# Reshaping an antibody Fv against an LpdD-like protein

The target is an LpdD-like chaperone-like domain-containing protein from Clostridium.

Target sequence: MIQINRKLNRIEIQLVAFDMGKDICIILTGGEAHLGSVTIGIQDYSPETFPIGTHKEYVITEMLGEILKKRYSGNFAICCGIHLDNITKEEISDITSLSCQMVEEMCLQLKMKE

Starting Fv, with its heavy and light chains each numbered sequentially: VH: DVQLQESGPSLVKPSQTLSLTCSVTGDIIIFGYWSWIRKFPGNRLEYMGYVLFDDDTSYNPSLKSRISITRDTSKNQYYLDLNSVTTEDTATYYCANGKTAYWGQGTLVTVSA VL: DIVLTQSPATLSVTPGNSVSLSCRASQSVGIGLHWYQQKSHESPRLLIKAASYLMSGIPSRFSGSGSGTDFTLSINSVETEDFGMYFCQQNKDDTPTFGGGTKLEIK

Here is the predicted structure of the unmutated complex.
């Protein structure tokens, strides 16, 4: 199990990754936790993103799915729920950048296990 | 909500470069997949390619020698350049976000002498 | 390239009746098959993702089924607003392809 935490001002994001053999399940949460989007990567296929209702986390999980497709050979699931009241444009950018950095750190930790 | 609007010339001469702009408004700015798709006369759709947040691109192999997709985050815009057009490139051009999930209104481009 | 063949090319239906639209892929796409609606003078609208996942805001009379090479879009009790073009699209790799479309028209 990999756990990564990042804080920037009021933004607090946690990444938890569970090994499922050679596959991985990733949970990305922040603020008022919920499920806003799921992205699924299946070997030999492009990742598929499933927005939940009107939540906009699909932008995050979609981007992270592309990163993982390039850097991870197993199947994966990325679940994201991040909610901050009155979120600003700068905060959305910060959350996206932090999420990318956290997934990159996760990939480095997975590589060191090899 | 994200809104996408295509703009550019409606008429281009053969051998010229077709240049289109997608202007993006809304809550989410220039992250994820930013795509171009075109619809030919007769309702055939063709995925042209995308650009990502890190300027990584992927192009339809049939267009790879002629296509360029770029972005300008300061303007919330991304662009299609299609070189050396022929009458076969006459189509309605759409920009889209989420790869193919959210589409603009489309702009008809006619390639004619 | 993966070729998607849609049938029939045109489907005439009286509102209230149910229909099924077919999409066949030249090779397996797993569940990576999506359905779009395009009404006259509108842009395409994503209805169903990954063969059977109904997008938010799409009426429950729409459903999708299938995997591999054979896929079906079903419309239970067609309404007048449903007339238009329907396209399938595969997303197995970075170069999606589209089917030729099925026109759903009033009988």
């Amino acid at each position: 199990m990999i756990q990564i935490n990042r804080k920037l001002n009021r933004i607090e994001i946690q990444l938890v990754a569970f090994d499922m053999g050679k596959d991985i399940c990733i949970i990305l949460t922040g603020g008022e936790a919920h499920l806003g989007s799921v992205t699924i990567g299946i070997q030999d296929y492009s990742p598929e993103t499933f927005p939940i209702g009107t939540h906009k986390e699909y932008v995050i999980t979609e981007m992270l799915g592309e990163i993982l497709k390039k850097r991870y050979s197993g199947n994966f699931a990325i679940c994201c729920g991040i909610h901050l009241d009155n979120i600003t444009k700068e905060e959305i950018s910060d959350i996206t950048s932090l999420s990318c950095q956290m997934v990159e750190e996760m990939c480095l930790q997975l590589k060191m296990k090899e | 909500d994200v809104q996408l609007q295509e703009s550019g010339p409606s008429l281009v001469k053969p051998s010229q470069t077709l240049s289109l702009t997608c202007s993006v408004t809304g809550d989410i700015i220039i992250f994820g997949y930013w795509s171009w798709i075109r619809k030919f006369p007769g309702n055939r759709l063709e995925y042209m390619g995308y650009v990502l947040f890190d300027d990584d691109t992927s192009y339809n192999p049939s267009l790879k020698s002629r296509i360029s997709i770029t972005r300008d985050t300061s303007k919330n815009q991304y662009y299609l350049d299609l070189n050396s057009v022929t009458t076969e490139d006459t189509a309605t051009y759409y920009c889209a976000n989420g790869k193919t999930a959210y589409w603009g209104q489309g702009t008809l481009v006619t390639v004619s002498a | 390239d993966i070729v998607l063949t849609q049938s029939p090319a045109t489907l005439s239906v009286t509102p209230g009746n149910s229909v099924s639209l077919s999409c066949r892929a030249s090779q397996s796409v797993g569940i990576g098959l999506h359905w779009y609606q395009q009404k006259s003078h509108e842009s395409p609208r994503l209805l169903i993702k990954a063969a059977s996942y109904l997008m938010s805001g799409i009426p429950s009379r729409f459903s999708g089924s299938g995997s591999g090479t054979d896929f079906t879009l079903s419309i239970n009790s067609v309404e007048t607003e449903d007339f238009g073009m329907y396209f399938c699209q595969q997303n197995k790799d970075d170069t999606p392809t589209f089917g030729g479309g099925t026109k759903l028209e009033i009988k």

All structures here were predicted, and every verdict on binding was computed from them, not measured.

## Round 1: heavy D27V, I28L and Y33M

In CDR-H1, heavy Asp27 formed a salt bridge with target Lys56, and heavy Ile28 rested against target Val59. Heavy Tyr33 lay across target Glu62 and Glu66, hydrogen-bonding to the latter.

Together, the swaps were predicted to be neutral, so the starting Fv remained the working design. Heavy Val27 took over the Val59 contact, Leu28 grazed target Lys89 and Ser93, and Met33 stayed against Glu66. New packing may have offset the lost polar bonds.

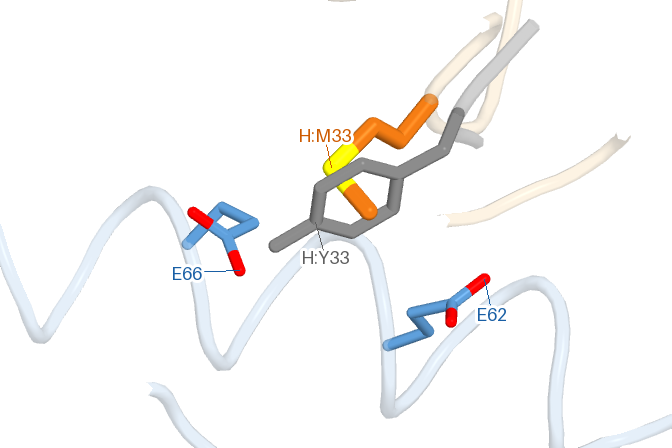
Heavy Y33M beside target Glu62 and Glu66, with the old side chain gray, the new one orange and target residues blue. These views use one predicted model apiece and draw its polar contacts as dashes; some don't hold up in repeat predictions, and the text doesn't count them.

## Round 2: heavy D27S and Y50A, light S56R

Heavy Asp27 paired with target Lys56, heavy Tyr50 in CDR-H2 brushed target Glu66, and light Ser56 in CDR-L2 sat against target Gly53.

This set was predicted to be harmful and was dropped. No reliable pose emerged, leaving the cause open, though a long arginine may fit poorly where a small serine met the target loop.

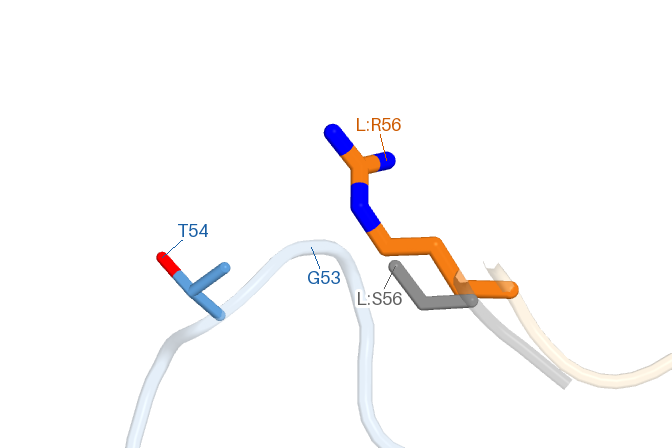
Light S56R near target Gly53 and Thr54.

## Round 3: heavy F31W and F53V, light D94T

Heavy Phe31 leaned on target Thr96, and heavy Phe53 in CDR-H2 covered target Met63 and Ile67. In CDR-L3, light Asp94 made a salt bridge with target Lys69.

The combination was predicted to be deleterious and was not kept. It could not be placed confidently on the target. Valine may be too short to cover the hydrophobic patch, but the other swaps could also be responsible.

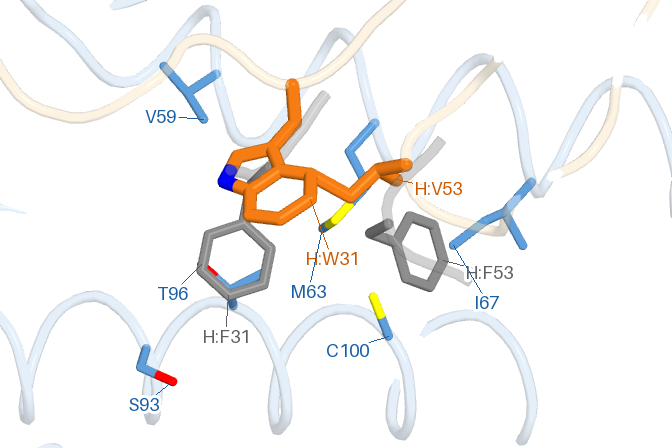
Heavy F31W and F53V with target Val59, Met63, Ile67, Ser93 and Thr96.

## Round 4: heavy G98S and A101L

Both positions lie in CDR-H3. Heavy Gly98 only skimmed target Glu62, and heavy Ala101 had no consistent contact.

Predicted to be beneficial, the pair entered the working design. Heavy Ser98 hydrogen-bonded to Glu62, while Leu101 replaced heavy Tyr102 against target Tyr58. Light Asn91 also gained a backbone hydrogen bond with target Ser46. A hydroxyl suits a carboxylate and leucine suits an aromatic ring, so either swap could have contributed.

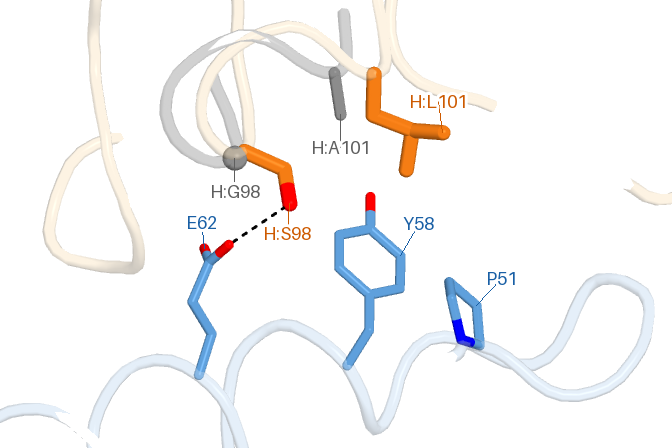
Heavy G98S and A101L with target Pro51, Tyr58 and Glu62.

## Round 5: heavy Y33R, light A50Y

Heavy Tyr33 spanned target Glu62 and Glu66, with a hydrogen bond to Glu66. Light Ala50 in CDR-L2 nestled against target Phe50.

These swaps were predicted to be severely harmful and were discarded. The model found no dependable binding position. Although arginine complements glutamate in charge, it may not substitute for a ring, and tyrosine may have overfilled the alanine's space.

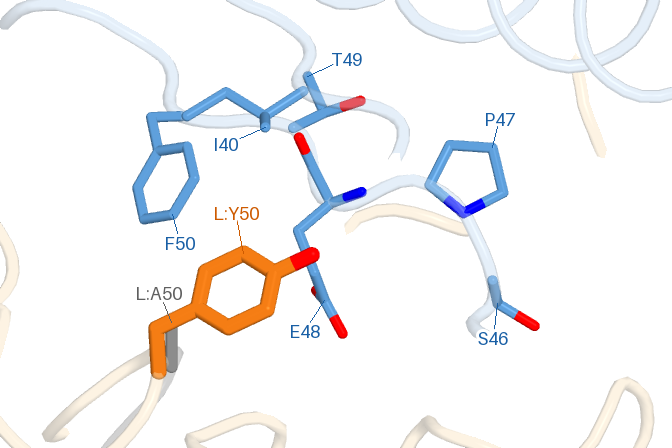
Light A50Y, laid onto the earlier design's pose, near target Glu48, Thr49 and Phe50.

## Round 6: heavy I28W and Y33F, light G32S

Heavy Ile28 now just reached target Ile92, and heavy Tyr33 retained its packing and hydrogen bond at the glutamates. Light Gly32 in CDR-L1 had a glancing contact with target Glu48.

The trio was predicted to be helpful and was carried forward. Heavy Trp28 lay against target Lys89, heavy Phe33 still covered Glu62 and Glu66, and light Ser32 hydrogen-bonded to Glu48. Target Lys56 traded its salt bridge with heavy Asp27 for a hydrogen bond to the heavy Gly26 backbone. The tyrosine hydroxyl appeared dispensable, although no swap can be credited individually.

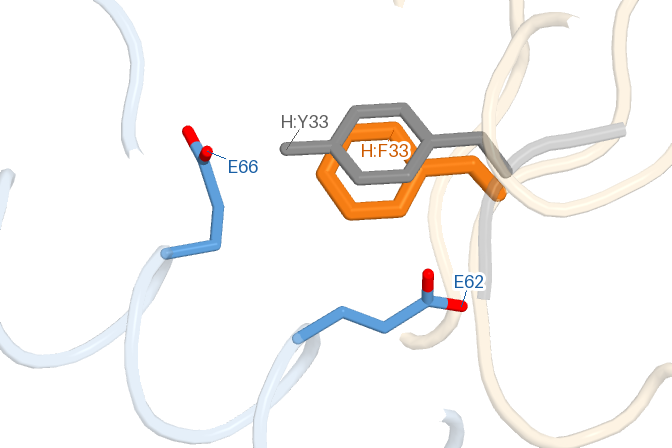
Heavy Y33F against target Glu62 and Glu66.

## Round 7: heavy K99D

Heavy Lys99 in CDR-H3 made only marginal contact with target Ser46.

This lone swap was predicted to be strongly deleterious and was rejected. No trustworthy pose remained, and so faint a contact does not explain the loss. Reversing the charge may have repelled an acidic surface that includes target Glu62, or disturbed the loop itself.

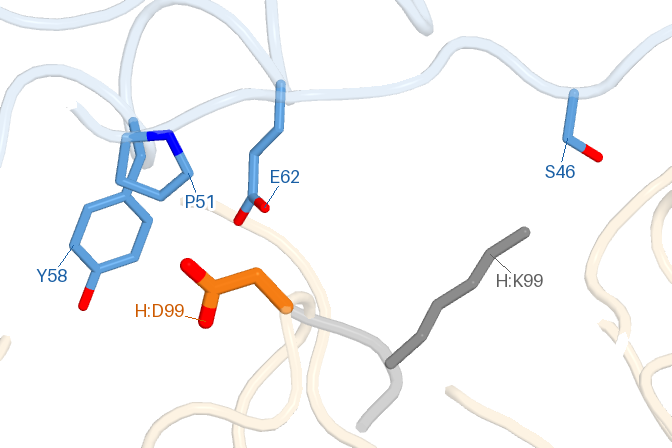
Heavy K99D, laid onto the earlier design's pose, with target Ser46, Pro51, Tyr58 and Glu62.

## Round 8: light S32R and Y53R

Light Ser32 hydrogen-bonded to target Glu48. Light Tyr53 in CDR-L2 pressed against target Phe50 and hydrogen-bonded to the backbone of target Pro51.

The arginines were predicted to be harmful together, and the working design stood. Light Arg32 gained a salt bridge to Glu48, packing against target Tyr45 and a hydrogen bond to the target Ser46 backbone. Light Arg53 kept Phe50 but lost the Pro51 bond, while light Met55 and Ser56 left target Pro51 and Gly53. Loosening CDR-L2 probably outweighed the gains.

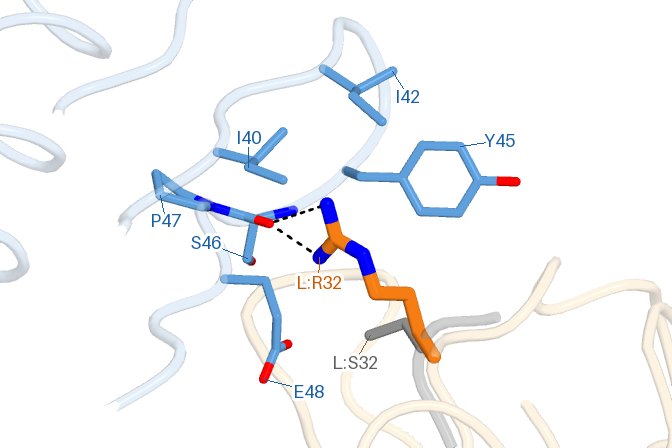
Light S32R with target Tyr45, Ser46, Pro47 and Glu48.

## Round 9: heavy G26A and F53W, light S28W

The heavy Gly26 backbone bonded to target Lys56, heavy Phe53 covered target Met63 and Ile67, and light Ser28 in CDR-L1 grazed target Tyr45.

The set was predicted to be harmless, but offered no gain and was left behind. Heavy Trp53 kept the hydrophobic patch and added target Glu66, suggesting room for a larger ring. Heavy Ala26 lost steady contact, light Trp28 remained peripheral, and heavy Trp28 moved from target Lys89 to Val59.

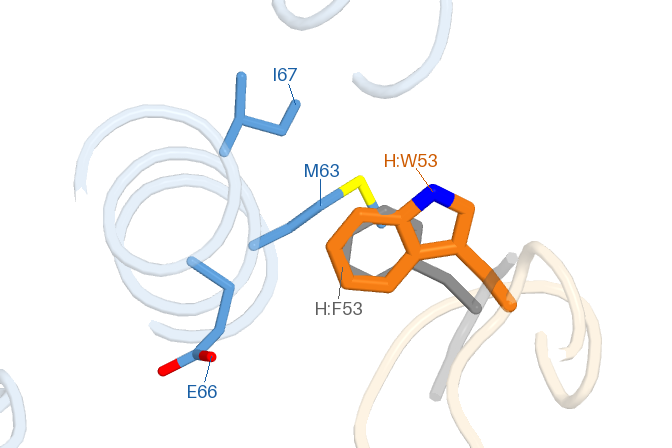
Heavy F53W with target Met63, Glu66 and Ile67.

## Round 10: heavy F33H and F53K

Heavy Phe33 lay over target Glu62 and Glu66, and heavy Phe53 over target Met63 and Ile67.

Replacing both was predicted to be deleterious, so the phenylalanines stayed. Heavy His33 added hydrogen bonds to the glutamates, but heavy Lys53 retained only Met63, and heavy Asp54 lost a salt bridge with target Lys70. A charge on the hydrophobic patch may have cost more than the new bonds returned.

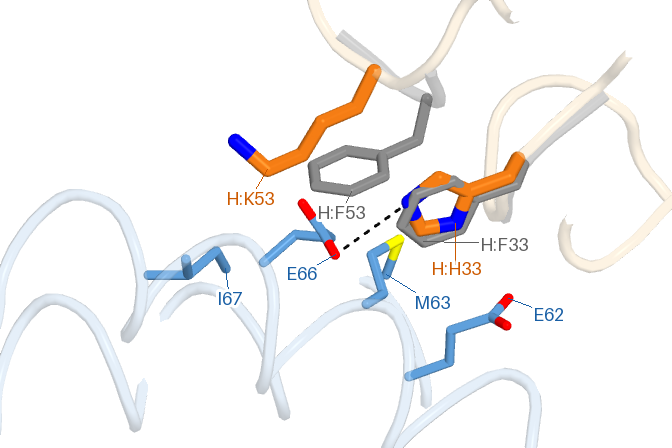
Heavy F33H and F53K with target Glu62, Met63, Glu66 and Ile67.

## Round 11: heavy F31L

Heavy Phe31 in CDR-H1 was seated among target Met63, Ser93 and Thr96.

Leucine was predicted to be neutral and was not adopted. It merely brushed target Val59, but heavy Ile30 picked up Thr96, and heavy Trp28 shifted from target Lys89 to Lys56 and Ile92. The neighbors apparently compensated for the missing ring.

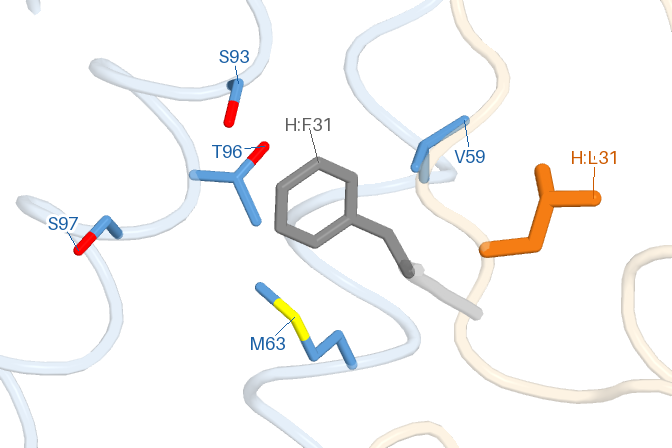
Heavy F31L with target Val59, Met63, Ser93, Thr96 and Ser97.

## Round 12: light Y53I

Light Tyr53 combined packing against target Phe50 with a hydrogen bond to the target Pro51 backbone.

On its own, this swap was predicted to be harmful, and tyrosine was retained. Isoleucine scarcely reached Phe50 and had no hydroxyl to offer. Light Met55 and Ser56 again lost their contacts, and heavy Leu101 left target Tyr58. Despite some new contacts elsewhere, the result suggested that tyrosine anchors this region.

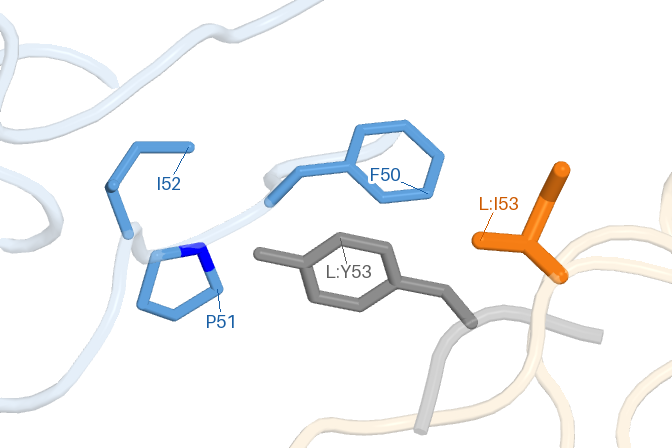
Light Y53I with target Phe50, Pro51 and Ile52.

## Round 13: light S28Y

Light Ser28 lay at the fringe of target Tyr45.

The larger side chain was predicted to be harmless, with no benefit to carry forward. It hardly engaged Tyr45 either, though light Ser32 settled against that ring. As with tryptophan earlier, the position seemed too peripheral for bulk to matter.

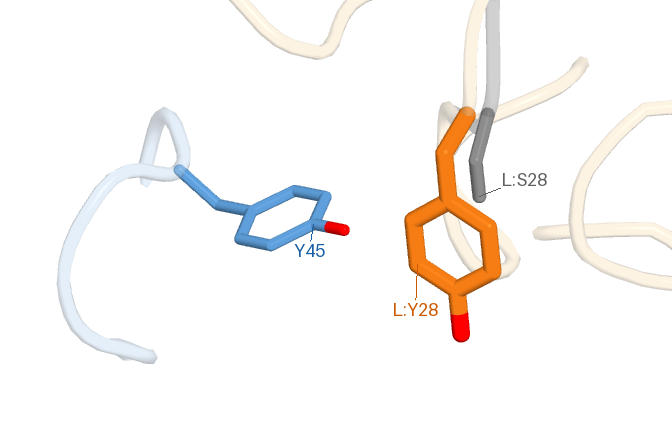
Light S28Y near target Tyr45.

## Round 14: heavy L52N

Heavy Leu52 in CDR-H2 rested against target Glu66.

Asparagine was predicted to be beneficial and joined the working design. It touched Glu66 only lightly, and light Asp94 lost its salt bridge with target Lys69, so the contacts do not explain the gain. A polar amide may simply be a better neighbor for a carboxylate.

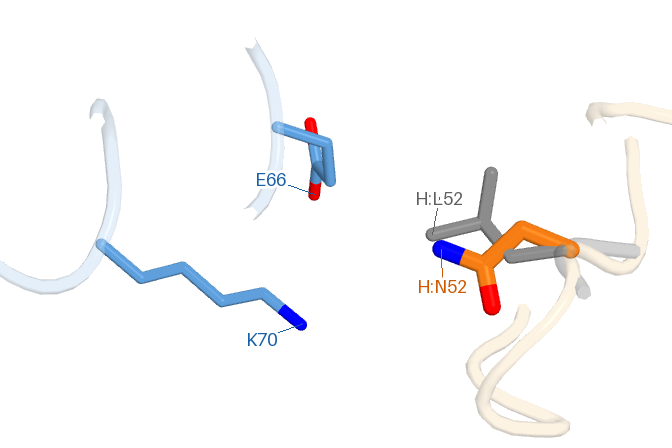
Heavy L52N near target Glu66 and Lys70.

## Round 15: heavy F31T, light S56H

Heavy Phe31 contacted target Met63, Ser93, Thr96 and Ser97, while light Ser56 met target Gly53.

The pair was predicted to be deleterious and was set aside. Heavy Thr31 packed against only target Val59 and Thr96. Light His56 kept Gly53, but light Met55 lost target Pro51. Since leucine had been tolerated at heavy 31, threonine may be too small or polar, or histidine may have displaced CDR-L2.

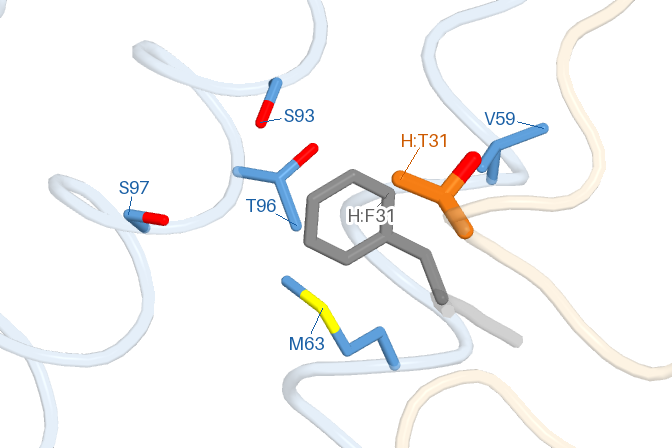
Heavy F31T with target Val59, Met63, Ser93, Thr96 and Ser97.

## Round 16: heavy F53M, light K49Y and Y53W

Heavy Phe53 covered target Met63, Glu66 and Ile67. Light Lys49, a framework residue, formed a salt bridge with target Glu48 and leaned on target Thr49. Light Tyr53 held target Phe50 and Pro51.

These swaps were predicted to be highly deleterious and were abandoned. With no credible pose, blame could not be assigned, though losing the lysine's charge and the tyrosine's hydroxyl may have undermined the light chain's hold.

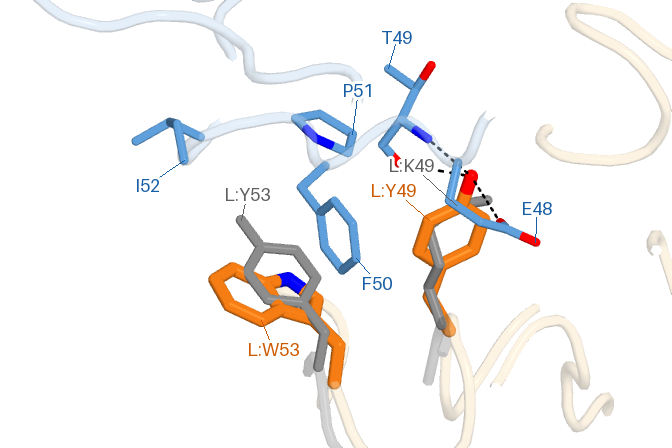
Light K49Y and Y53W with target Glu48, Thr49, Phe50 and Pro51.

## The resulting design

The best design came from round 14 and carried heavy I28W, Y33F, L52N, G98S and A101L with light G32S. It was predicted to be far better than the start, with moderate confidence in its interface.

Final sequence: VH: DVQLQESGPSLVKPSQTLSLTCSVTGDWIIFGFWSWIRKFPGNRLEYMGYVNFDDDTSYNPSLKSRISITRDTSKNQYYLDLNSVTTEDTATYYCANSKTLYWGQGTLVTVSA VL: DIVLTQSPATLSVTPGNSVSLSCRASQSVGISLHWYQQKSHESPRLLIKAASYLMSGIPSRFSGSGSGTDFTLSINSVETEDFGMYFCQQNKDDTPTFGGGTKLEIK

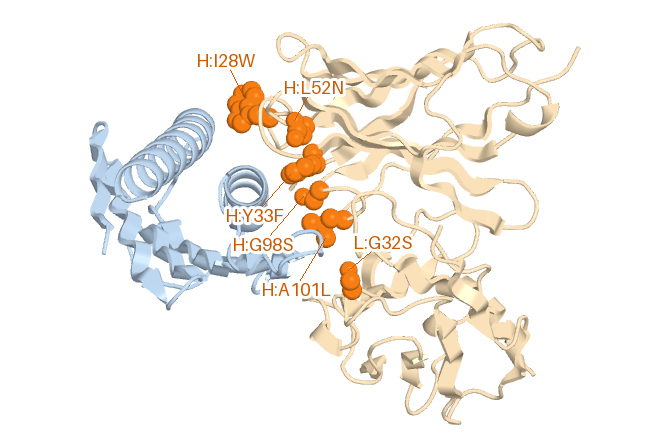
The final complex, with the target pale blue, the binder pale orange and side chains that differ from the start as orange spheres.

## What this target wants from a binder

On the target's helices, the predictions favored large nonpolar side chains: an aromatic ring at heavy 53 over Met63 and Ile67, phenylalanine or leucine at heavy 31, and phenylalanine at heavy 33 over Glu62 and Glu66. Heavy Trp28 against target Lys89, Leu101 against target Tyr58 and Ser98 bonded to target Glu62 were favored as parts of combined swaps. Heavy Asn52 helped by itself, and heavy Asp56 supplied a salt bridge to target Lys70.

Along the target strand from Glu48 to Pro51, the predictions favored keeping light Tyr53 for both packing and hydrogen bonding, light Lys49 for its complementary charge, and small residues at light 50 and 56. Light Ser32 was retained, though its Glu48 bond did not persist in the final model.

The clearest swaps to avoid were aspartate for heavy Lys99 and isoleucine for light Tyr53, each predicted to be harmful alone. Combinations that removed the ring at heavy 53 or enlarged light 50 or 56 also fared poorly. Extra hydrogen bonds and salt bridges brought no predicted gain in variants that gave up established packing.